# Swapping side chains on a minibinder for a Cyanovirin-N domain-containing protein

The target is a Cyanovirin-N domain-containing protein from leotiomyceta.

Target sequence: MRSTTAAVASSPVQLLLLLHSPSKQLPHPTPSTMSFHLSGEDIRIEDNHILRARLRNVNGDLVDAEIDLDHCLGNADGMIQWDNRDFSQSCQNVHYAIEGGGAVPVLRCELRTEEGNWEARDVNLAERIENQDGRFVFT

Starting binder: QSEEFVREGVEILEKLIEKRLEFLPSSRDQLKYWARKGDYEAIRKLLERYYEKGFIPEEVFEQFELVLDFIERNQ

Modelled complex:
């Protein structure tokens, strides 16, 4: 059910109060049981662009799965970008890490900017990658 | 719908992104990029997905909606 809060800000001064209001840090993330890192094992990135794992299917069995992240991600002036392609052609040191207290499946890498610099980047793969019946799906 | 109000709202949006999304540095960078380009729909879609999947609490999501609503009313 949507909140009944009807707050409306009429000026930037009212918005500045948000920066000073206390906010509870995110509770420990509670991703859905369909999140691939919670229903998969041996998750890794190979060759800088292939996400591989054993993913649990609807029967409860772990099956081999892979997805080519070069079909999902690109490099836009040193920023990793979904709905783009071939990010690994201008990247280095790509790896998988689980972060956020074990709740966030992160790709980390360095991307080349248009100016020729290398910038450390990461992306939460669970934003757009899911386990559907033991298969990676880009959503 | 002052250009000044939009500019100030975007500055506040960027600060809120930094302050409220501490564990997701690349999501912060992406959100700030969209904020600078004025692509507020992309920001809303990502934040809605994060809220639905449990990556941000309702209080944080509502703070972002308040700022985004302000910016869009003034453009």
């Amino acid at each position: 059910m949507r909140s009944t809060t009807a707050a409306v800000a009429s000026s930037p001064v009212q918005l500045l109060l948000l920066l000073h209001s206390p906010s509870k840090q995110l509770p420990h993330p509670t991703p859905s049981t369909m999140s691939f890192h919670l229903s998969g094992e041996d998750i890794r990135i190979e060759d800088n662009h292939i996400l591989r794992a054993r993913l649990r299917n609807v029967n409860g069995d772990l099956v081999d799965a892979e997805i080519d992240l070069d079909h999902c991600l690109g490099n836009a002036d040193g920023m990793i970008q979904w709905d783009n392609r071939d990010f690994s052609q201008s990247c280095q040191n790509v790896h998988y890490a689980i972060e956020g207290g074990g709740a966030v499946p992160v790709l980390r890498c360095e991307l080349r900017t248009e100016e020729g610099n290398w910038e450390a980047r990461d992306v939460n793969l669970a934003e757009r990658i899911e386990n559907q019946d033991g298969r990676f799906v880009f959503t | 719908q002052s250009e000044e109000f939009v500019r100030e709202g975007v500055e506040i949006l960027e600060k809120l992104i930094e302050k409220r999304l501490e564990f997701l540095p690349s999501s912060r960078d992406q959100l700030k990029y969209w904020a600078r380009k004025g692509d507020y729909e992309a920001i809303r879609k990502l934040l809605e997905r994060y809220y639905e999947k449990g990556f941000i609490p309702e209080e944080v999501f509502e703070q972002f909606e308040l700022v985004l609503d302000f910016i869009e009313r003034n453009q």

Every structure and binding effect here is a computer prediction, not a measurement.

## R20N, F55R and L66F

Binder R20 hydrogen-bonds to the backbone of target L18 and S21, F55 rests on target V104 and A126, and L66 covers target A7–A9, L15 and L18. What do R20N, F55R and L66F do?

They bring a large predicted loss, so the starting design remains the parent, the base for further swaps. No reliable complex emerges to show why, though a charge may suit F55's nonpolar site poorly.

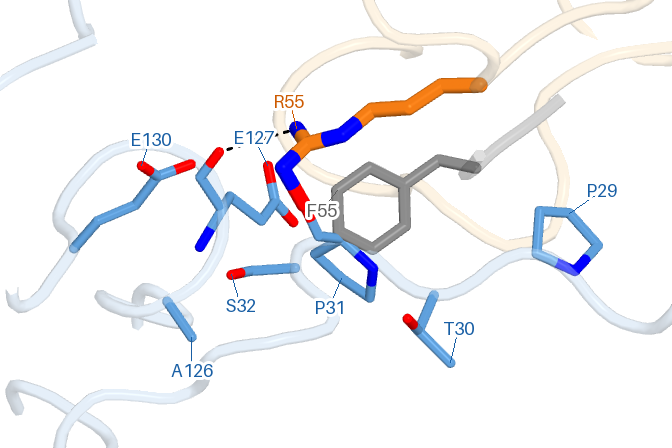
F55R near target P29–S32, A126 and E130, with the old side chain gray, the new one orange and target residues blue. Dashes in these pictures mark polar contacts in a single prediction; the text counts only contacts that most of the models share.

## R20Q, Y33F and E62D

Binder R20 bonds to the target backbone, Y33 grazes target M79, and E62 has no lasting partner. How does a variant with R20Q, Y33F and E62D fare?

The modelled interface improves, and this variant becomes the parent. The contacts do not explain it: none of the new residues steadily touches the target, and binder D29 loses its salt bridge to target R121.

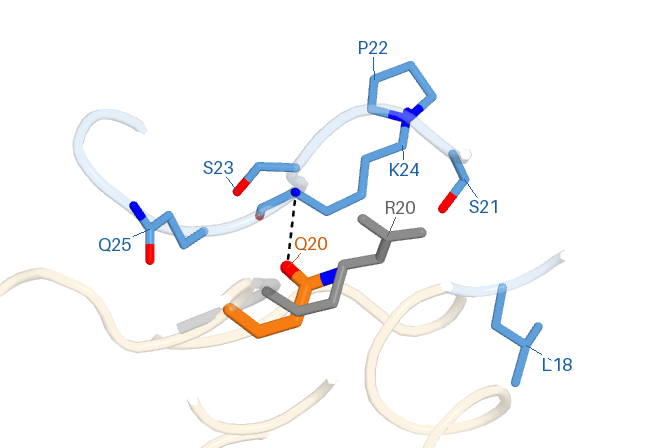
R20Q beside target L18 and S21–Q25.

## P25H, E59Y and F70I

Binder F70 lies across target A9–P12 and L15, P25 brushes target D122, and E59 has no regular contact. What follows from P25H, E59Y and F70I?

The variant is predicted to bind far more weakly and cannot be placed with confidence. Isoleucine may fail to cover the ring's broad patch, but the other swaps could also matter.

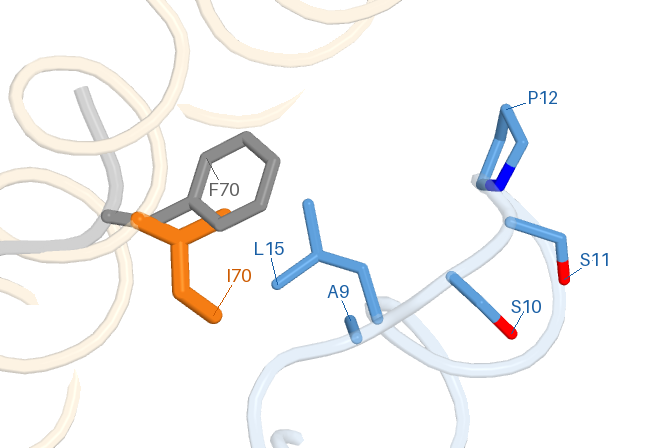
F70I with target A9–P12 and L15.

## L24V and L46V

What if L24V and L46V shorten two binder leucines, the first against target V106, D122 and N124, the second just reaching target E127?

The modelled interface deteriorates. V24 only skims target N124 and E127, and V46 has no steady contact, suggesting that valine lacks the reach.

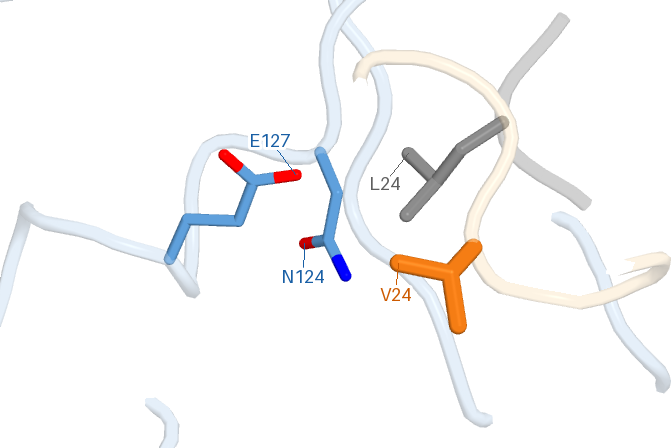
L24V near target N124 and E127, with the old binder overlaid on the new pose.

## E8T and R49M

Binder E8 leans on target P12, and R49 on target R128 despite their like charges. What is the effect of E8T and R49M?

The result is a predicted loss. T8 still meets target P12, but M49 hardly reaches target R128, and binder L24 and S26 each shed a contact. Lost packing may outweigh any relief from repulsion.

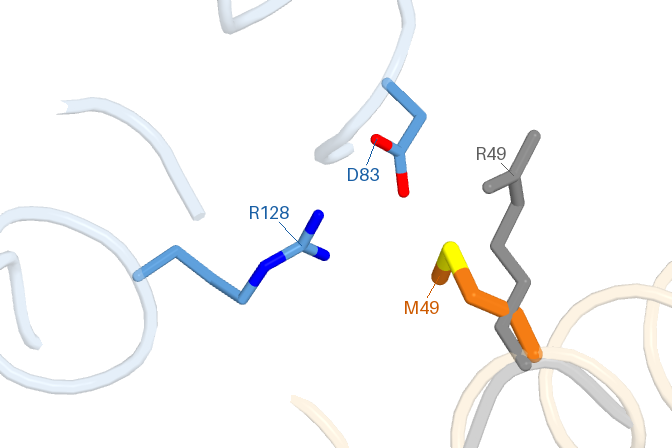
R49M near target D83 and R128, with the old binder overlaid.

## E8Y and R49Y

Can the same binder positions, facing target P12 and R128, take rings through E8Y and R49Y?

The modelled interface deteriorates sharply. The tyrosines may fit poorly, but there is no dependable structure to check.

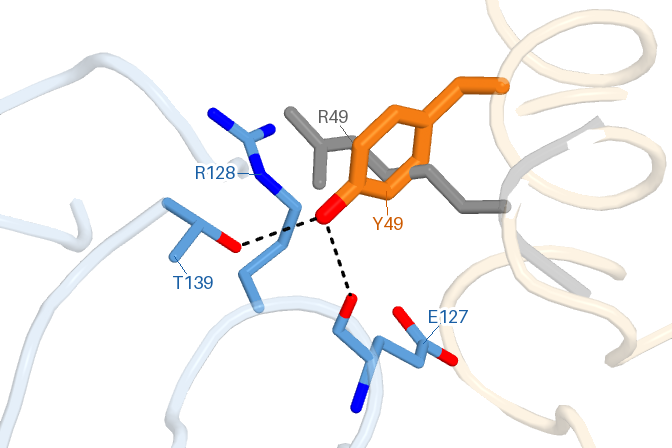
R49Y with target E127, R128 and T139.

## Y50M and G54Y

Binder Y50 hydrogen-bonds to target E127, while loop residue G54 brushes target P29–P31. What happens with Y50M and G54Y?

Binding is predicted to weaken. Y54 gains a backbone hydrogen bond with target T30, but M50 only grazes target E127. New contacts, here and elsewhere, may not repay the loss of Y50's ring and hydroxyl.

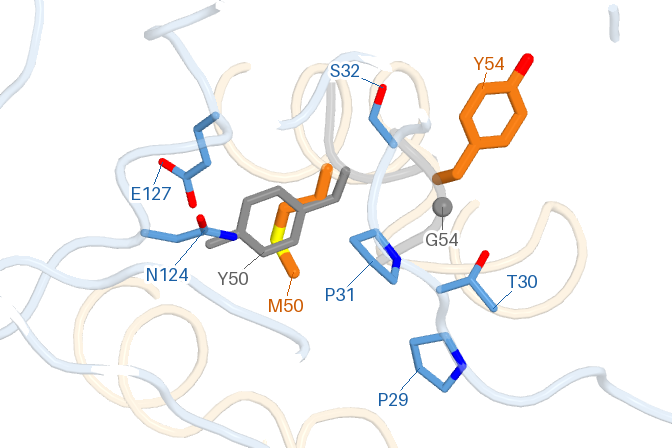
G54Y and Y50M with target P29–S32, N124 and E127.

## L16Y and K53Y

Binder L16 touches target L19, and K53 rests on target A126 while forming a salt bridge with target E130. How do L16Y and K53Y compare?

They give a predicted loss. Y16 keeps its partner, and Y53 meets target T33, S35 and A126 and hydrogen-bonds to target E130. A neutral bond may be a poor substitute for the charge pair.

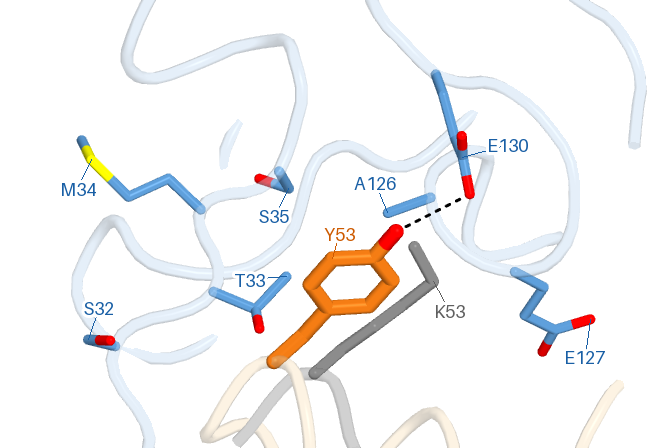
K53Y among target S32–S35, A126 and E130.

## K15T, K19E and Q20R

In the binder's first helix, K15 touches target L19, K19 bonds to the backbone of target L18 and S21, and Q20 has no steady partner. What comes of K15T, K19E and Q20R?

The modelled interface deteriorates as the binder shifts. T15 and E19 lose their hold, and R20 merely brushes target L26. Unlike lysine, glutamate cannot donate hydrogen bonds to backbone carbonyls, which may contribute.

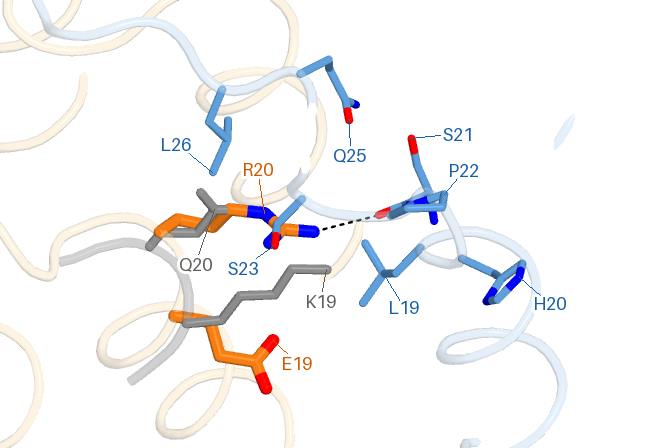
K19E and Q20R near target L19–S23 and L26.

## F5Y, S26G and K53A

Binder F5 covers target S11 and P12, S26 hydrogen-bonds to target D122, and K53 pairs with target E130. Where do F5Y, S26G and K53A lead?

They lead to a large predicted loss. Y5 keeps the packing, but G26 retains only a backbone bond and A53 loses the salt bridge, so the trimmed polar side chains are the likelier cause.

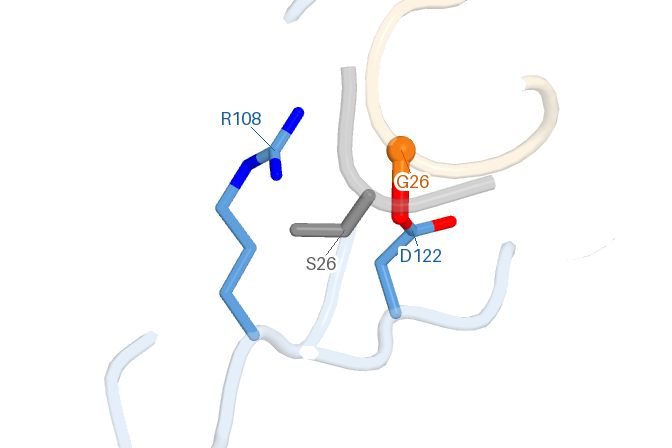
S26G near target R108 and D122, with the old binder overlaid.

## Q30Y and L66I

Binder Q30, in the second helix, touches target M79, and L66 covers target A7–A9, L15 and L18. What do Q30Y and L66I change?

The variant is predicted to bind much more tightly and becomes the parent. Y30 spreads over target strand residues M79–W82 and V123 and hydrogen-bonds to the backbone of target W82. The binder shifts, bringing P25 and S26 to target E99, while I66 keeps only target A7. The tyrosine probably drives the gain, though it is not tested alone.

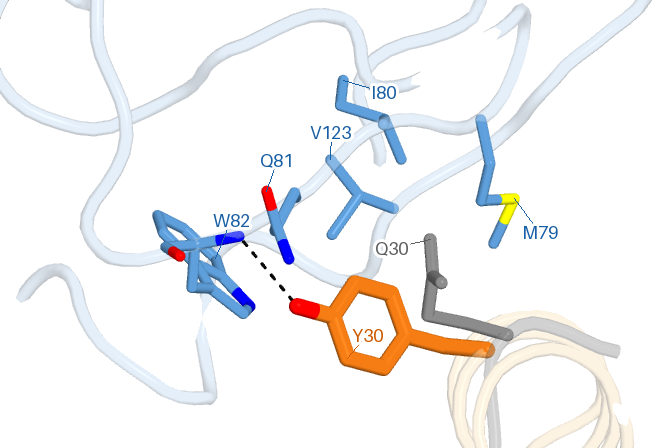
Q30Y with target M79–W82 and V123, with the old binder overlaid.

## F5L, F33Q and G54L

Binder F5 sits on target S11 and P12, F33 now meets target M79, and G54 has no stable contact. What about F5L, F33Q and G54L?

The predicted loss is large, with no trustworthy placement. Removing two rings may cost packing, and the loop may need glycine's flexibility.

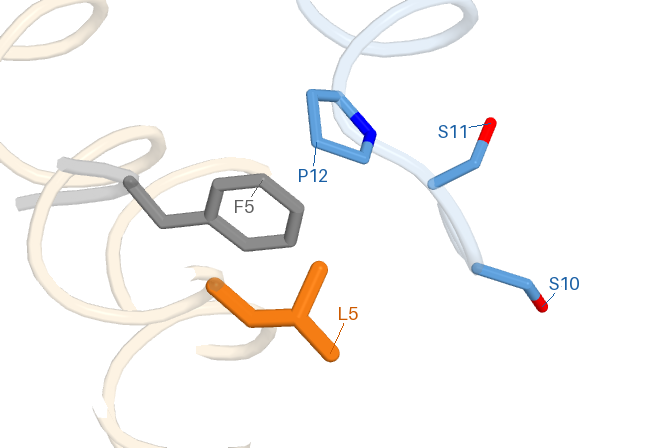
F5L beside target S10–P12.

## E22K and F61L

Neither E22 nor F61 of the binder steadily touches the target. Do E22K and F61L matter?

The variant is predicted to bind more weakly. K22 stays unengaged and L61 reaches target R2, while binder S26 and F55 lose target N124 and S32, respectively. The effect may be indirect, through the binder's own packing.

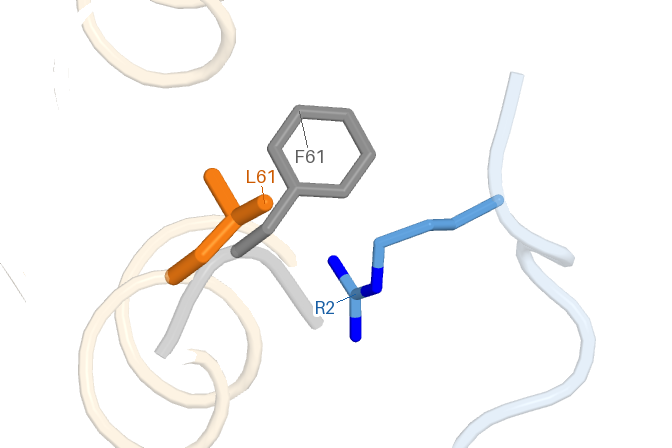
F61L beside target R2.

## S27L, K53H and R73Y

Binder S27 hydrogen-bonds to target N124 and E127, K53 pairs with target E130, and R73 bonds to the backbone of target A9. How do S27L, K53H and R73Y play out?

The modelled interface deteriorates greatly. In a shifted pose, L27 disengages, H53 makes a backbone bond with target S32, and Y73 rests on target V8. Losing the polar links probably hurts, as may the loss of binder Y30's bond to target W82.

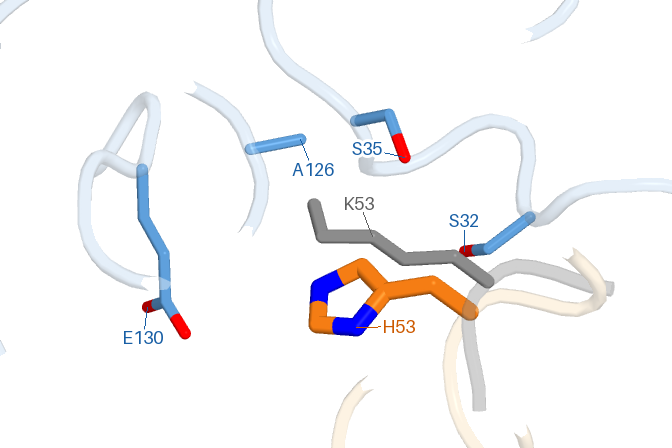
K53H near target S32, S35, A126 and E130, with the old binder overlaid.

## E22K, V67A and R73V

Binder E22 lacks a steady partner, V67 touches target L15 and L19, and R73 bonds to target A9. What results from E22K, V67A and R73V?

A predicted gain makes this variant the parent. K22 grazes target L26, A67 only skims the two leucines, and V73 meets target V8. Binder L16 and I66 now reach target L19, perhaps because alanine leaves room.

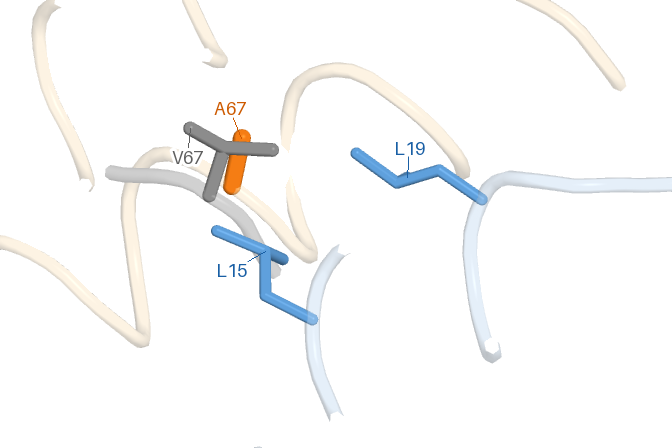
V67A with target L15 and L19.

## P25N, L46Q and Q63E

Binder P25, L46 and Q63 lie against target E99, E127 and L19, respectively. How does the complex respond to P25N, L46Q and Q63E?

Far weaker binding is predicted, and no convincing pose appears. Losing proline's rigidity or putting a charge beside a target leucine could be responsible.

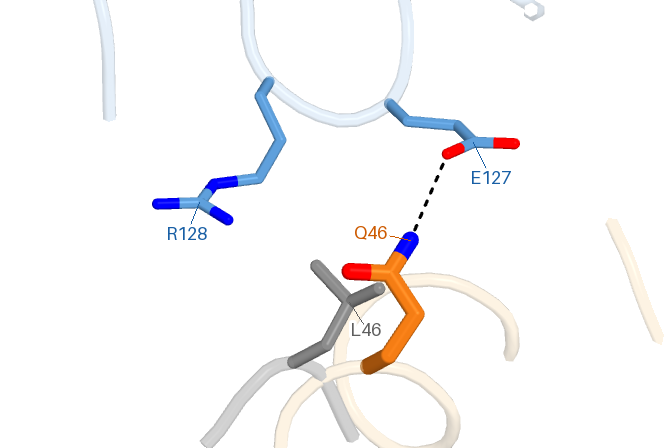
L46Q near target E127 and R128.

## P25N, F61L and I66L

Binder P25 meets target E99, F61 has no consistent contact, and I66 touches target L18 and L19. What do P25N, F61L and I66L bring?

They bring a large predicted loss. L66 keeps both partners and L61 touches target R2, but N25 disengages and binder Y30 loses its packing on target Q81 and its bond to target W82. Proline may help position the second helix.

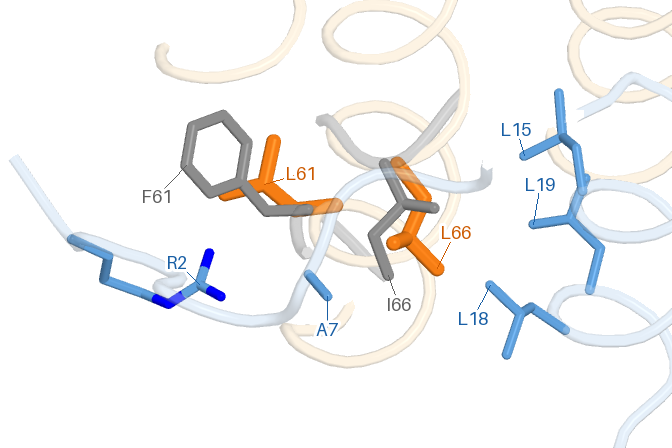
I66L and F61L with target R2, A7, L15, L18 and L19.

## P25N, Y50L and I66L

What if P25N and I66L, facing target E99 and the target leucines, come with Y50L, where the binder hydrogen-bonds to target E127?

The modelled interface again deteriorates markedly. L66 holds its contacts, but N25 only brushes target V104, and L50 target N124 and E127. Binder S26 also loses its backbone bond to target E99. Positions 25 and 50 are both plausible causes.

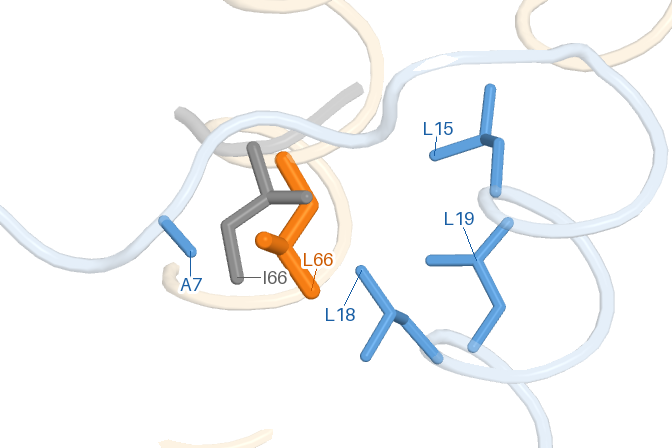
I66L with target A7, L15, L18 and L19.

## K22Q, F33I and R49K

Binder K22 grazes target L26, F33 rests on target M79, and R49 lies against target R128 and hydrogen-bonds to target T139. How does a variant with K22Q, F33I and R49K do?

It is predicted to bind much more weakly. Q22 and I33 have no steady contact, K49 bonds to the backbone of target E127, and the shift takes binder P25 and S26 off target E99. Lysine may not reproduce arginine's bonding, nor isoleucine the ring's reach.

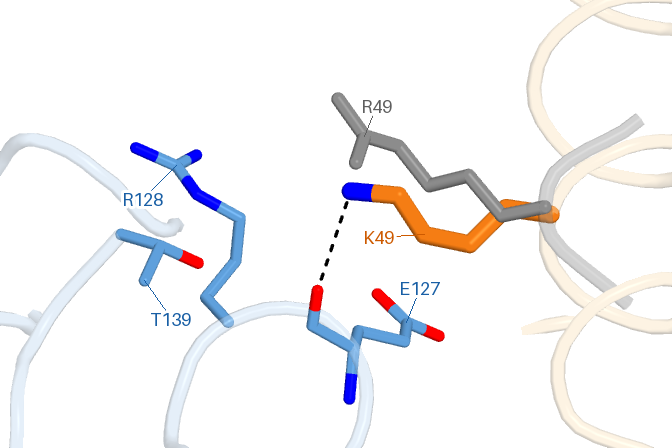
R49K with target E127, R128 and T139.

## The final design and what the target wants

The best design carries R20Q, E22K, Q30Y, Y33F, E62D, L66I, V67A and R73V, a large predicted gain over the start.

Final binder: QSEEFVREGVEILEKLIEKQLKFLPSSRDYLKFWARKGDYEAIRKLLERYYEKGFIPEEVFDQFEIALDFIEVNQ

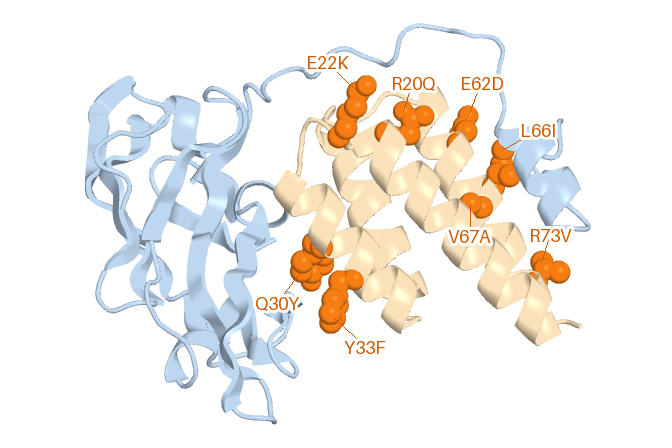
The final complex, with the target pale blue, the binder pale orange and side chains that differ from the start as orange spheres.

Because the swaps come in groups, preferences at single positions are inferences. The predictions favor aromatic side chains at binder Y30, F33 and W34, around target M79, with Y30 also bonding to the target backbone. They favor nonpolar cover for the target's V8–L19 stretch from binder F5, I12, L16, I66 and F70, and accept the smaller A67 and V73.

Polar partners complete the modelled interface: binder S26 with target E99, S27 and Y50 with target E127, R49 with target T139, and K53 with target E130. The predictions disfavor variants that remove these links, replace binder P25, shorten L24 and L46, or give up the rings at positions 5, 33 and 70.